Engineer: The target is FK506-binding protein 1A from the leotiomyceta fungi. The site is a largely aromatic pocket bordered by strands and loops, and the binder is a nanobody.

Target sequence: MTIPQLDGLQIEVQQEGQGTRETRRGDNVDVHYKGVLTSGKKFDASYDRGEPLNFTVGQGQVIKGWDEGLLGMKIGEKRKLTIAPHLAYGNRAVGGIIPANSTLIFETELVGIKGVQKGE

Starting nanobody: EVQLVESGGGLVQPGRSLTLSCAASGFTVSRALMGWYRQAPGKQRELVAAILGDNLYYADSVKGRFTISRDNAKNSIYLQMNSLRPEDTALYYCAAQRPPYIRIYWGQGTQVTVSS

Predicted structure:
């Protein structure tokens, strides 16, 4: 894995994925997640909705900590991302549920990459 | 295409109630952080209430008087506003967002005026 480390982004691989194909910028991916505050309070989980979040990596559709922290993942890999505010929402509160200047912790699972079979 | 359409605003006397509605299309409200914001003349837009999954938020100025709710079958959210005060006078906006996404979608707003 050759992902550049960013100041304020901690990445912990919790489960290895399969195959050799790793996510890269421009991939359309499906990701399951659970998001919590540093207090441990859960603010969201894709598992509760029964479907993963879909987005294109590296295009600013999601917070910077996701665009960077989900690079180099294999399908089935699980990562814990600890994301400082400047790589998340900064000094802006999000709907009263994420306070301003929050560090966000995401447990993530790469479910799929569009056009890529599991095990590739 | 994502759209949010607010309704239910109007002129009411202090102490009375109103229910605002926000009908959503292009996404499912149960999967989004849905919020009600308001902006009074000369003031900054402020968050009034929000709902995401089981999480609820209310601004201190409206706690005990306002209730946000979600109807998944109608793909809508509501704001029940009780015991209205003149300082609740504002343009009320529905908003949708979904962390970790960055983008916020806004409705056009519905005016609430609380006056004798």
């Amino acid at each position: 894995m050759t992902i550049p480390q960013l100041d304020g982004l901690q990445i912990e691989v919790q489960q290895e994925g399969q195959g050799t194909r790793e996510t890269r910028r421009g991939d359309n991916v499906d990701v399951h997640y659970k998001g919590v505050l540093t207090s441990g309070k859960k603010f969201d989980a894709s598992y509760d909705r029964g479907e993963p979040l879909n987005f294109t990596v590296g295009q600013g559709q999601v917070i910077k900590g996701w665009d960077e922290g989900l690079l180099g993942m294999k399908i089935g890999e699980k990562r814990k991302l600890t994301i400082a505010p400047h790589l998340a929402y900064g000094n802006r509160a999000v709907g009263g549920i994420i306070p301003a200047n929050s560090t966000l912790i995401f447990e993530t699972e790469l479910v799929g990459i569009k056009g890529v079979q599991k095990g590739e | 295409e994502v759209q949010l359409v607010e309704s239910g605003g109007g002129l009411v006397q202090p102490g009375r109630s109103l229910t605002l509605s926000c009908a959503a299309s292009g996404f499912t409200v149960s999967r989004a952080l849905m919020g009600w914001y308001r902006q009074a003349p000369g003031k900054q837009r402020e968050l009034v209430a929000a709902i995401l999954g089981d999480n609820l938020y209310y601004a201190d100025s409206v706690k005990g008087r306002f209730t946000i709710s979600r109807d998944n079958a109608k793909n809508s959210i509501y704001l029940q506003m009780n015991s209205l005060r003149p300082e609740d006078t504002a343009l009320y906006y529905c908003a949708a967002q979904r962390p970790p996404y960055i983008r916020i979608y806004w409705g056009q707003g519905t005016q609430v005026t609380v006056s004798s």

Analyst: All structures and binding effects here are calculated, and would need confirming by experiment. Numbering runs sequentially along each chain. Names such as W66 always mean target residues, while binder residues go by position. At the start, the binder's CDR3 loop reaches into the pocket, with CDR1 and CDR2 around the rim.

Engineer: The first mutant has Y to E at position 57, P to L at position 100 and Y to N at position 101. What happens?

Analyst: Position 57 starts against G96. The proline sits among Y33, L53, I63, W66 and F106, its backbone hydrogen-bonding to I63 and Y89. Position 101 touches L53 and V62 and bonds to N54 and Y89. The mutant is predicted to bind far worse, with no reliable pose. Disrupted pocket packing is plausible, but no replacement can be singled out.

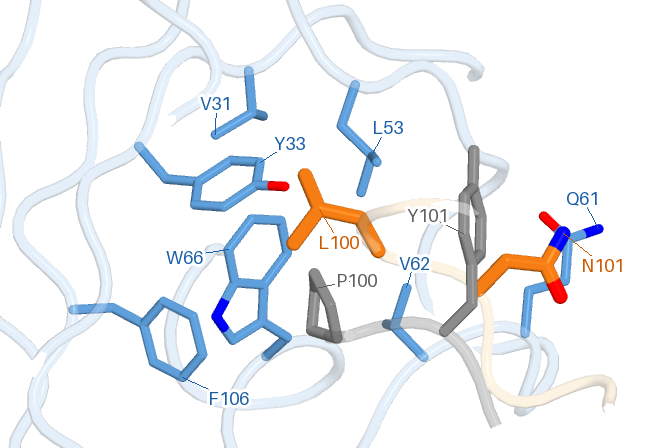
P to L at position 100 and Y to N at position 101, overlaid near L53 and W66, with old side chains gray, new ones orange and target residues blue. Here and below, any dashes link polar atoms that lie close in one sampled model; the text counts only contacts that most of the models share.

Engineer: What about R to L at position 31 with A to Y at position 50?

Analyst: The arginine touches R49 and forms a salt bridge with E51, while the alanine rests on G95. Predicted affinity is lower. Leucine keeps only R49, tyrosine reaches G96 and I97, and the binder picks up R92. A nonpolar residue beside charges, or the added bulk, may outweigh those gains.

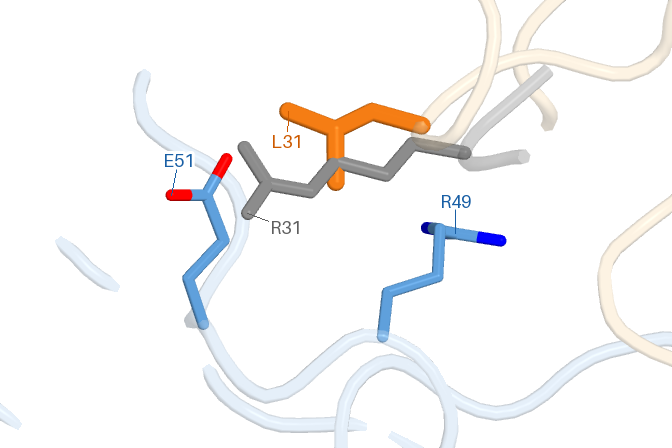
R to L at position 31, beside R49 and E51.

Engineer: And L to F at position 33, R to K at position 98 and P to G at position 100?

Analyst: The leucine lies against V94, G95 and I97, the arginine touches L53 near the similarly charged R49, and the proline fills the pocket. The calculation strongly disfavors this mutant and cannot place it confidently. Glycine may leave the pocket empty and the loop too flexible.

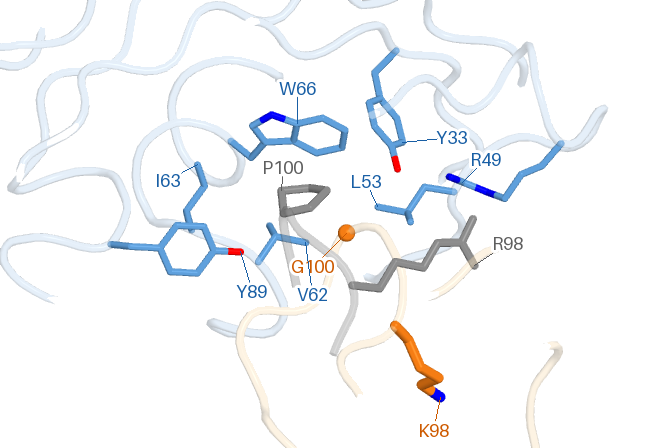
P to G at position 100 and R to K at position 98, overlaid near R49, L53 and W66.

Engineer: What does P to M at both positions 99 and 100 do?

Analyst: The first proline touches Y89 and I98 and bonds to Y33, while the second occupies the pocket. Predicted affinity is much lower. Position 99 now meets only D44, and position 100 still reaches W66 and F106 but loses its Y89 bond. The rigid prolines probably help shape the loop.

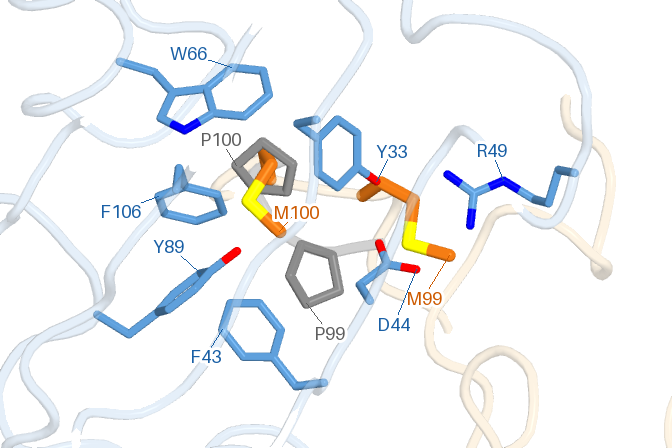
P to M at positions 99 and 100, near D44, W66 and F106.

Engineer: Suppose R to D at position 31 accompanies P to L at position 100.

Analyst: Those replace the partner of E51 and the pocket proline. Together they are predicted to diminish binding greatly. No dependable pose emerges, though aspartate could repel E51 and leucine could fit the pocket poorly.

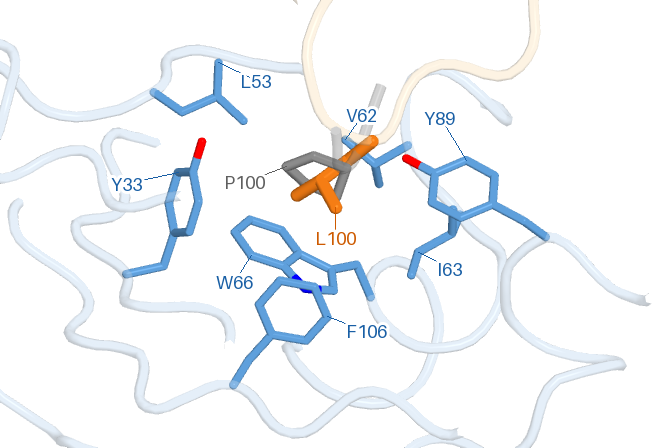
P to L at position 100, with Y33, W66 and F106.

Engineer: How about L to Q at position 33, R to E at position 98 and P to V at position 100?

Analyst: The originals contact the V94 loop, L53 and the pocket, respectively. This combination is heavily disfavored by the calculation, and its placement is uncertain. Losing the proline is one suspect among three.

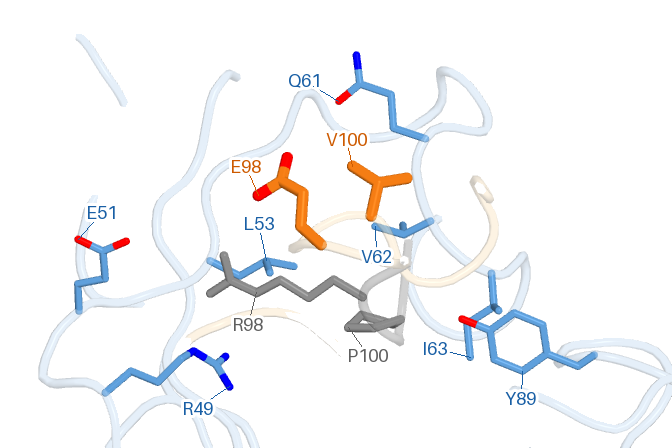
P to V at position 100 and R to E at position 98, overlaid near R49, E51 and I63.

Engineer: Consider L to N at position 33, N to F at position 55 and R to E at position 98.

Analyst: Positions 33 and 98 touch the V94 loop and L53, while position 55 grazes K41, K42, F43 and I97. The mutant is predicted to bind much worse and has no trustworthy pose. Asparagine may sacrifice nonpolar packing, or glutamate may sit badly near E51.

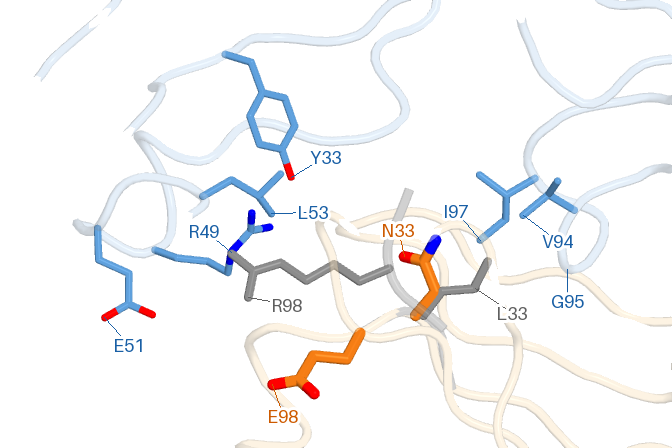
R to E at position 98 and L to N at position 33, overlaid near R49, E51 and V94.

Engineer: What of D to E at position 54 alone?

Analyst: That aspartate has no consistent target contact. Predicted affinity is far lower, and the binder cannot be placed reliably. The contacts do not explain this.

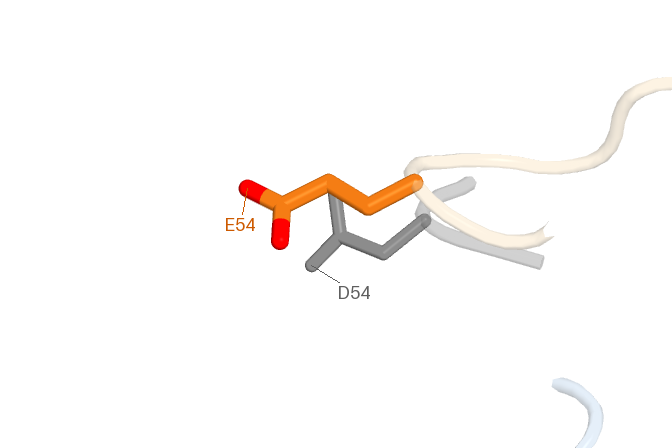
D to E at position 54, overlaid on the earlier pose with no target residue nearby.

Engineer: And I to S at position 102?

Analyst: Isoleucine lies against V62 and I63, with a backbone hydrogen bond to Q61. The replacement is predicted to diminish binding. Serine adds bonds to the G60 and Q61 backbones but loses I63, suggesting that nonpolar packing matters more here.

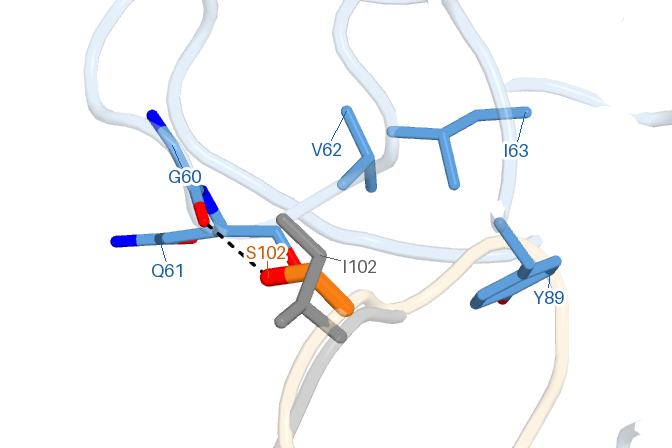
I to S at position 102, beside G60, Q61, V62 and I63.

Engineer: How does L to K at position 52 with R to E at position 98 fare?

Analyst: The leucine touches D44 and I97, and the arginine touches L53. The calculation strongly disfavors the pair and settles on no convincing pose. Every mutant with glutamate at position 98 fares badly, so it may be unsuitable despite nearby R49, but it never appears alone.

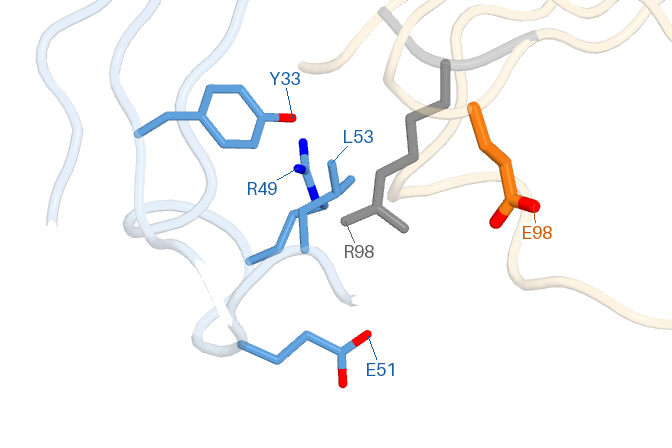
R to E at position 98, overlaid near R49, E51 and L53.

Engineer: What happens with Y to F at position 101?

Analyst: Tyrosine touches L53 and V62, bonding to the N54 backbone and, through its own backbone, to Y89. The mutant is predicted to bind better and becomes the best design so far. Phenylalanine instead meets D44, Y89 and V94, with a backbone bond to R92. Position 98 leaves R49, while position 99 loses its Y33 bond. Removing the hydroxyl may let the loop resettle with less charge repulsion.

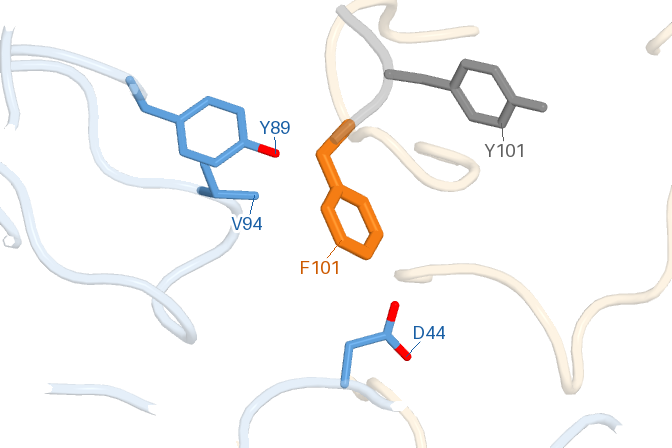
Y to F at position 101, overlaid in the new pose near D44, Y89 and V94.

Engineer: Keeping that phenylalanine, what about P to N at position 100?

Analyst: In this design the proline touches V62 and bonds to Y89. Its replacement is predicted to diminish binding sharply. Asparagine hydrogen-bonds to Y33 and the pose changes, so a polar contact apparently cannot substitute for the rigid ring.

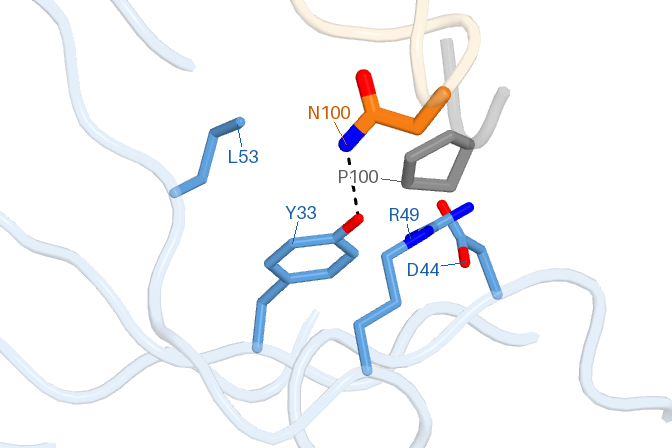
P to N at position 100, overlaid in the new pose near Y33 and D44.

Engineer: And P to L at position 99 with I to L at position 102?

Analyst: Here position 99 only brushes Y33, D44, R49 and L53, and position 102 touches V62. The calculation favors the pair, and both join the best design so far. Position 99 now contacts F43 and Y89, with a backbone bond to Y33. Position 102 contacts V62, I63 and Y89, with a backbone bond to Q61. The proline at position 100 regains I63 and W66, while position 101 leaves D44. Together the leucines may seat the loop more deeply.

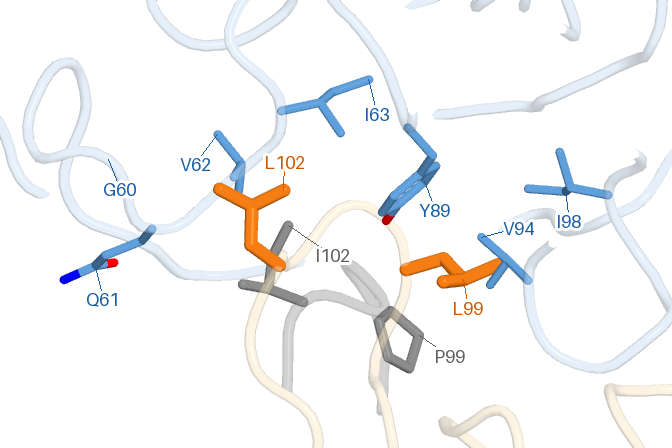
P to L at position 99 and I to L at position 102, near V62, I63 and Y89.

Engineer: From there, take A to H at position 50, L to V at position 99 and P to I at position 100.

Analyst: Alanine touches G95, leucine contacts Y33, F43 and Y89, and proline nestles against V62, I63 and W66. Predicted affinity is much lower. Histidine bonds to G95, valine meets F43 and D44 without the Y33 bond, and isoleucine fills the pocket. Positions 99 through 102 all lose contacts with Y89, which suggests a distorted loop.

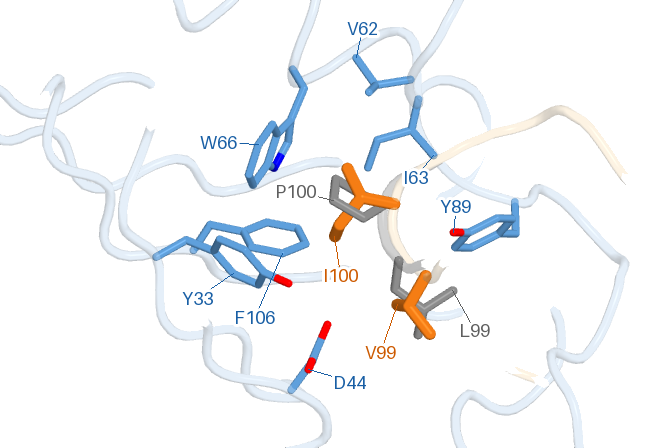
L to V at position 99 and P to I at position 100, near Y33, W66 and Y89.

Engineer: What if P to I at position 100 is the only replacement?

Analyst: The proline has that same packing, plus backbone bonds to I63 and Y89. This mutant is predicted to bind far worse. Isoleucine keeps both bonds and adds Y33, L53 and F106, but position 99 loses its Y33 bond and positions 101 and 102 lose Y89 contacts. Proline's value probably lies in positioning its neighbors.

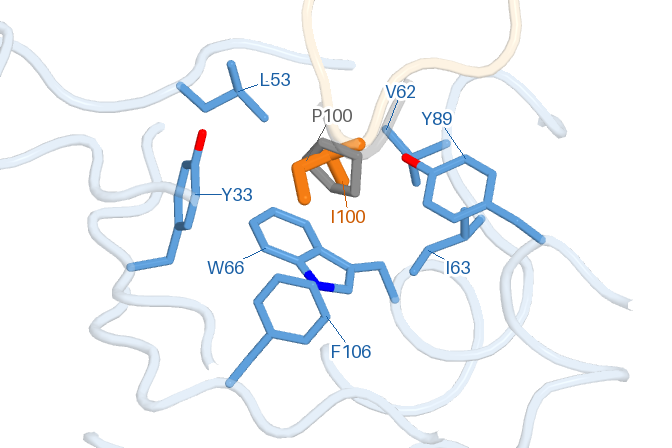
P to I at position 100, among Y33, W66, Y89 and F106.

Engineer: How about R to S at position 31, R to K at position 98 and F to K at position 101?

Analyst: Position 31 touches R49 and pairs with E51, position 98 skims L53, and the phenylalanine now lies against L53, F55, Q61 and V62. The set is predicted to boost binding, so all three carry forward. Serine keeps R49, both lysines touch L53, and position 101 bonds to the N54 backbone. Elsewhere, position 100 gains F106 and position 55 bonds to K42. Less positive charge beside R49 or the restored N54 bond may help, but neither is isolated.

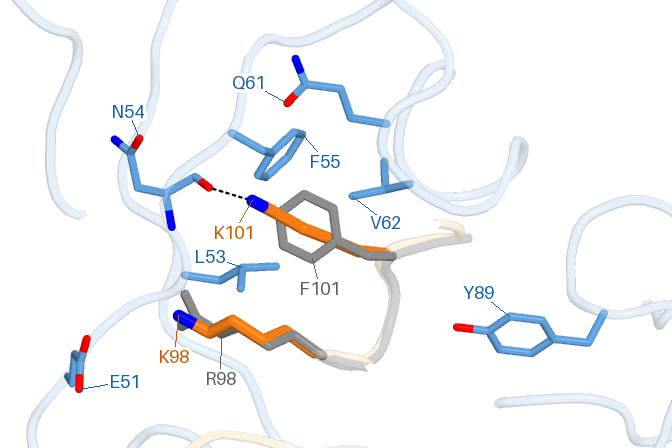
F to K at position 101 and R to K at position 98, near L53 and N54.

Engineer: What comes of S to D at position 30 with D to E at position 54?

Analyst: The serine hardly reaches R49, and the aspartate has no steady partner. Predicted affinity is about the same, so neither is kept. Position 30 gains a backbone bond to R49, and position 54 stays uninvolved. The earlier penalty for that glutamate seems to depend on context.

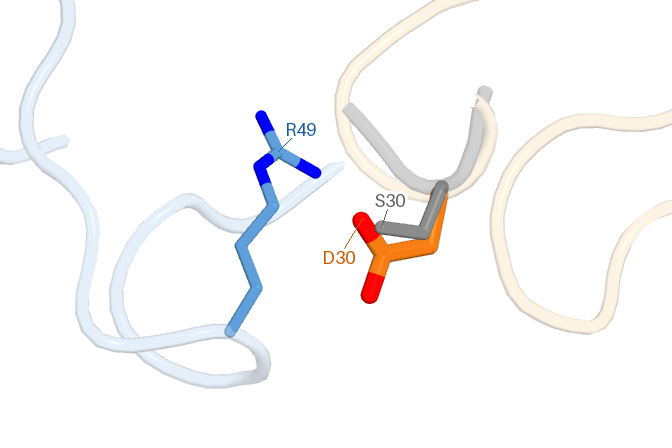
S to D at position 30, beside R49.

Engineer: And S to N at position 31 with L to S at position 33?

Analyst: The serine touches R49, and the leucine rests on V94 and G95. This pair is disfavored by the calculation. Asparagine bonds to R49 and E51, but position 33 only grazes G95 and I97. The lost packing likely outweighs the new bonds.

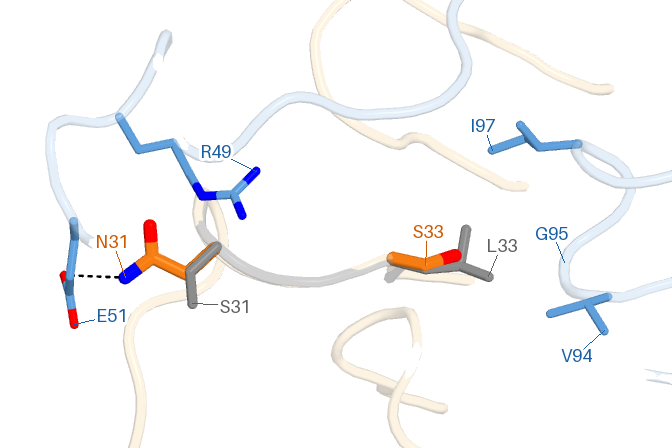
S to N at position 31 and L to S at position 33, near R49, E51 and V94.

Engineer: Which design is best overall?

Analyst: The one with serine at position 31, lysine at positions 98 and 101, and leucine at positions 99 and 102. It is predicted to bind far better than the start, with a confidently modelled interface.

Final nanobody: EVQLVESGGGLVQPGRSLTLSCAASGFTVSSALMGWYRQAPGKQRELVAAILGDNLYYADSVKGRFTISRDNAKNSIYLQMNSLRPEDTALYYCAAQKLPKLRIYWGQGTQVTVSS

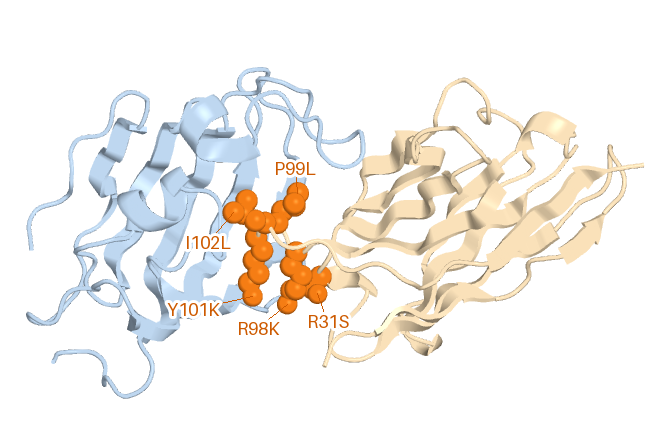
The final complex, with the target pale blue, the binder pale orange and the replaced side chains as orange spheres.

Engineer: So what does this target want from a binder?

Analyst: The predictions favor proline at position 100, seated against W66 and F106 with backbone bonds to I63 and Y89. They favor flanking leucines at positions 99 and 102 as a pair, and lysines at positions 98 and 101 along L53 in combination with serine at position 31. At the rim, leucines at positions 33 and 52 appear worth keeping. They argue against replacing the pocket proline, against trading nonpolar packing for hydrogen bonds at position 102 and, less certainly, against a polar residue at position 33 or glutamate at position 98.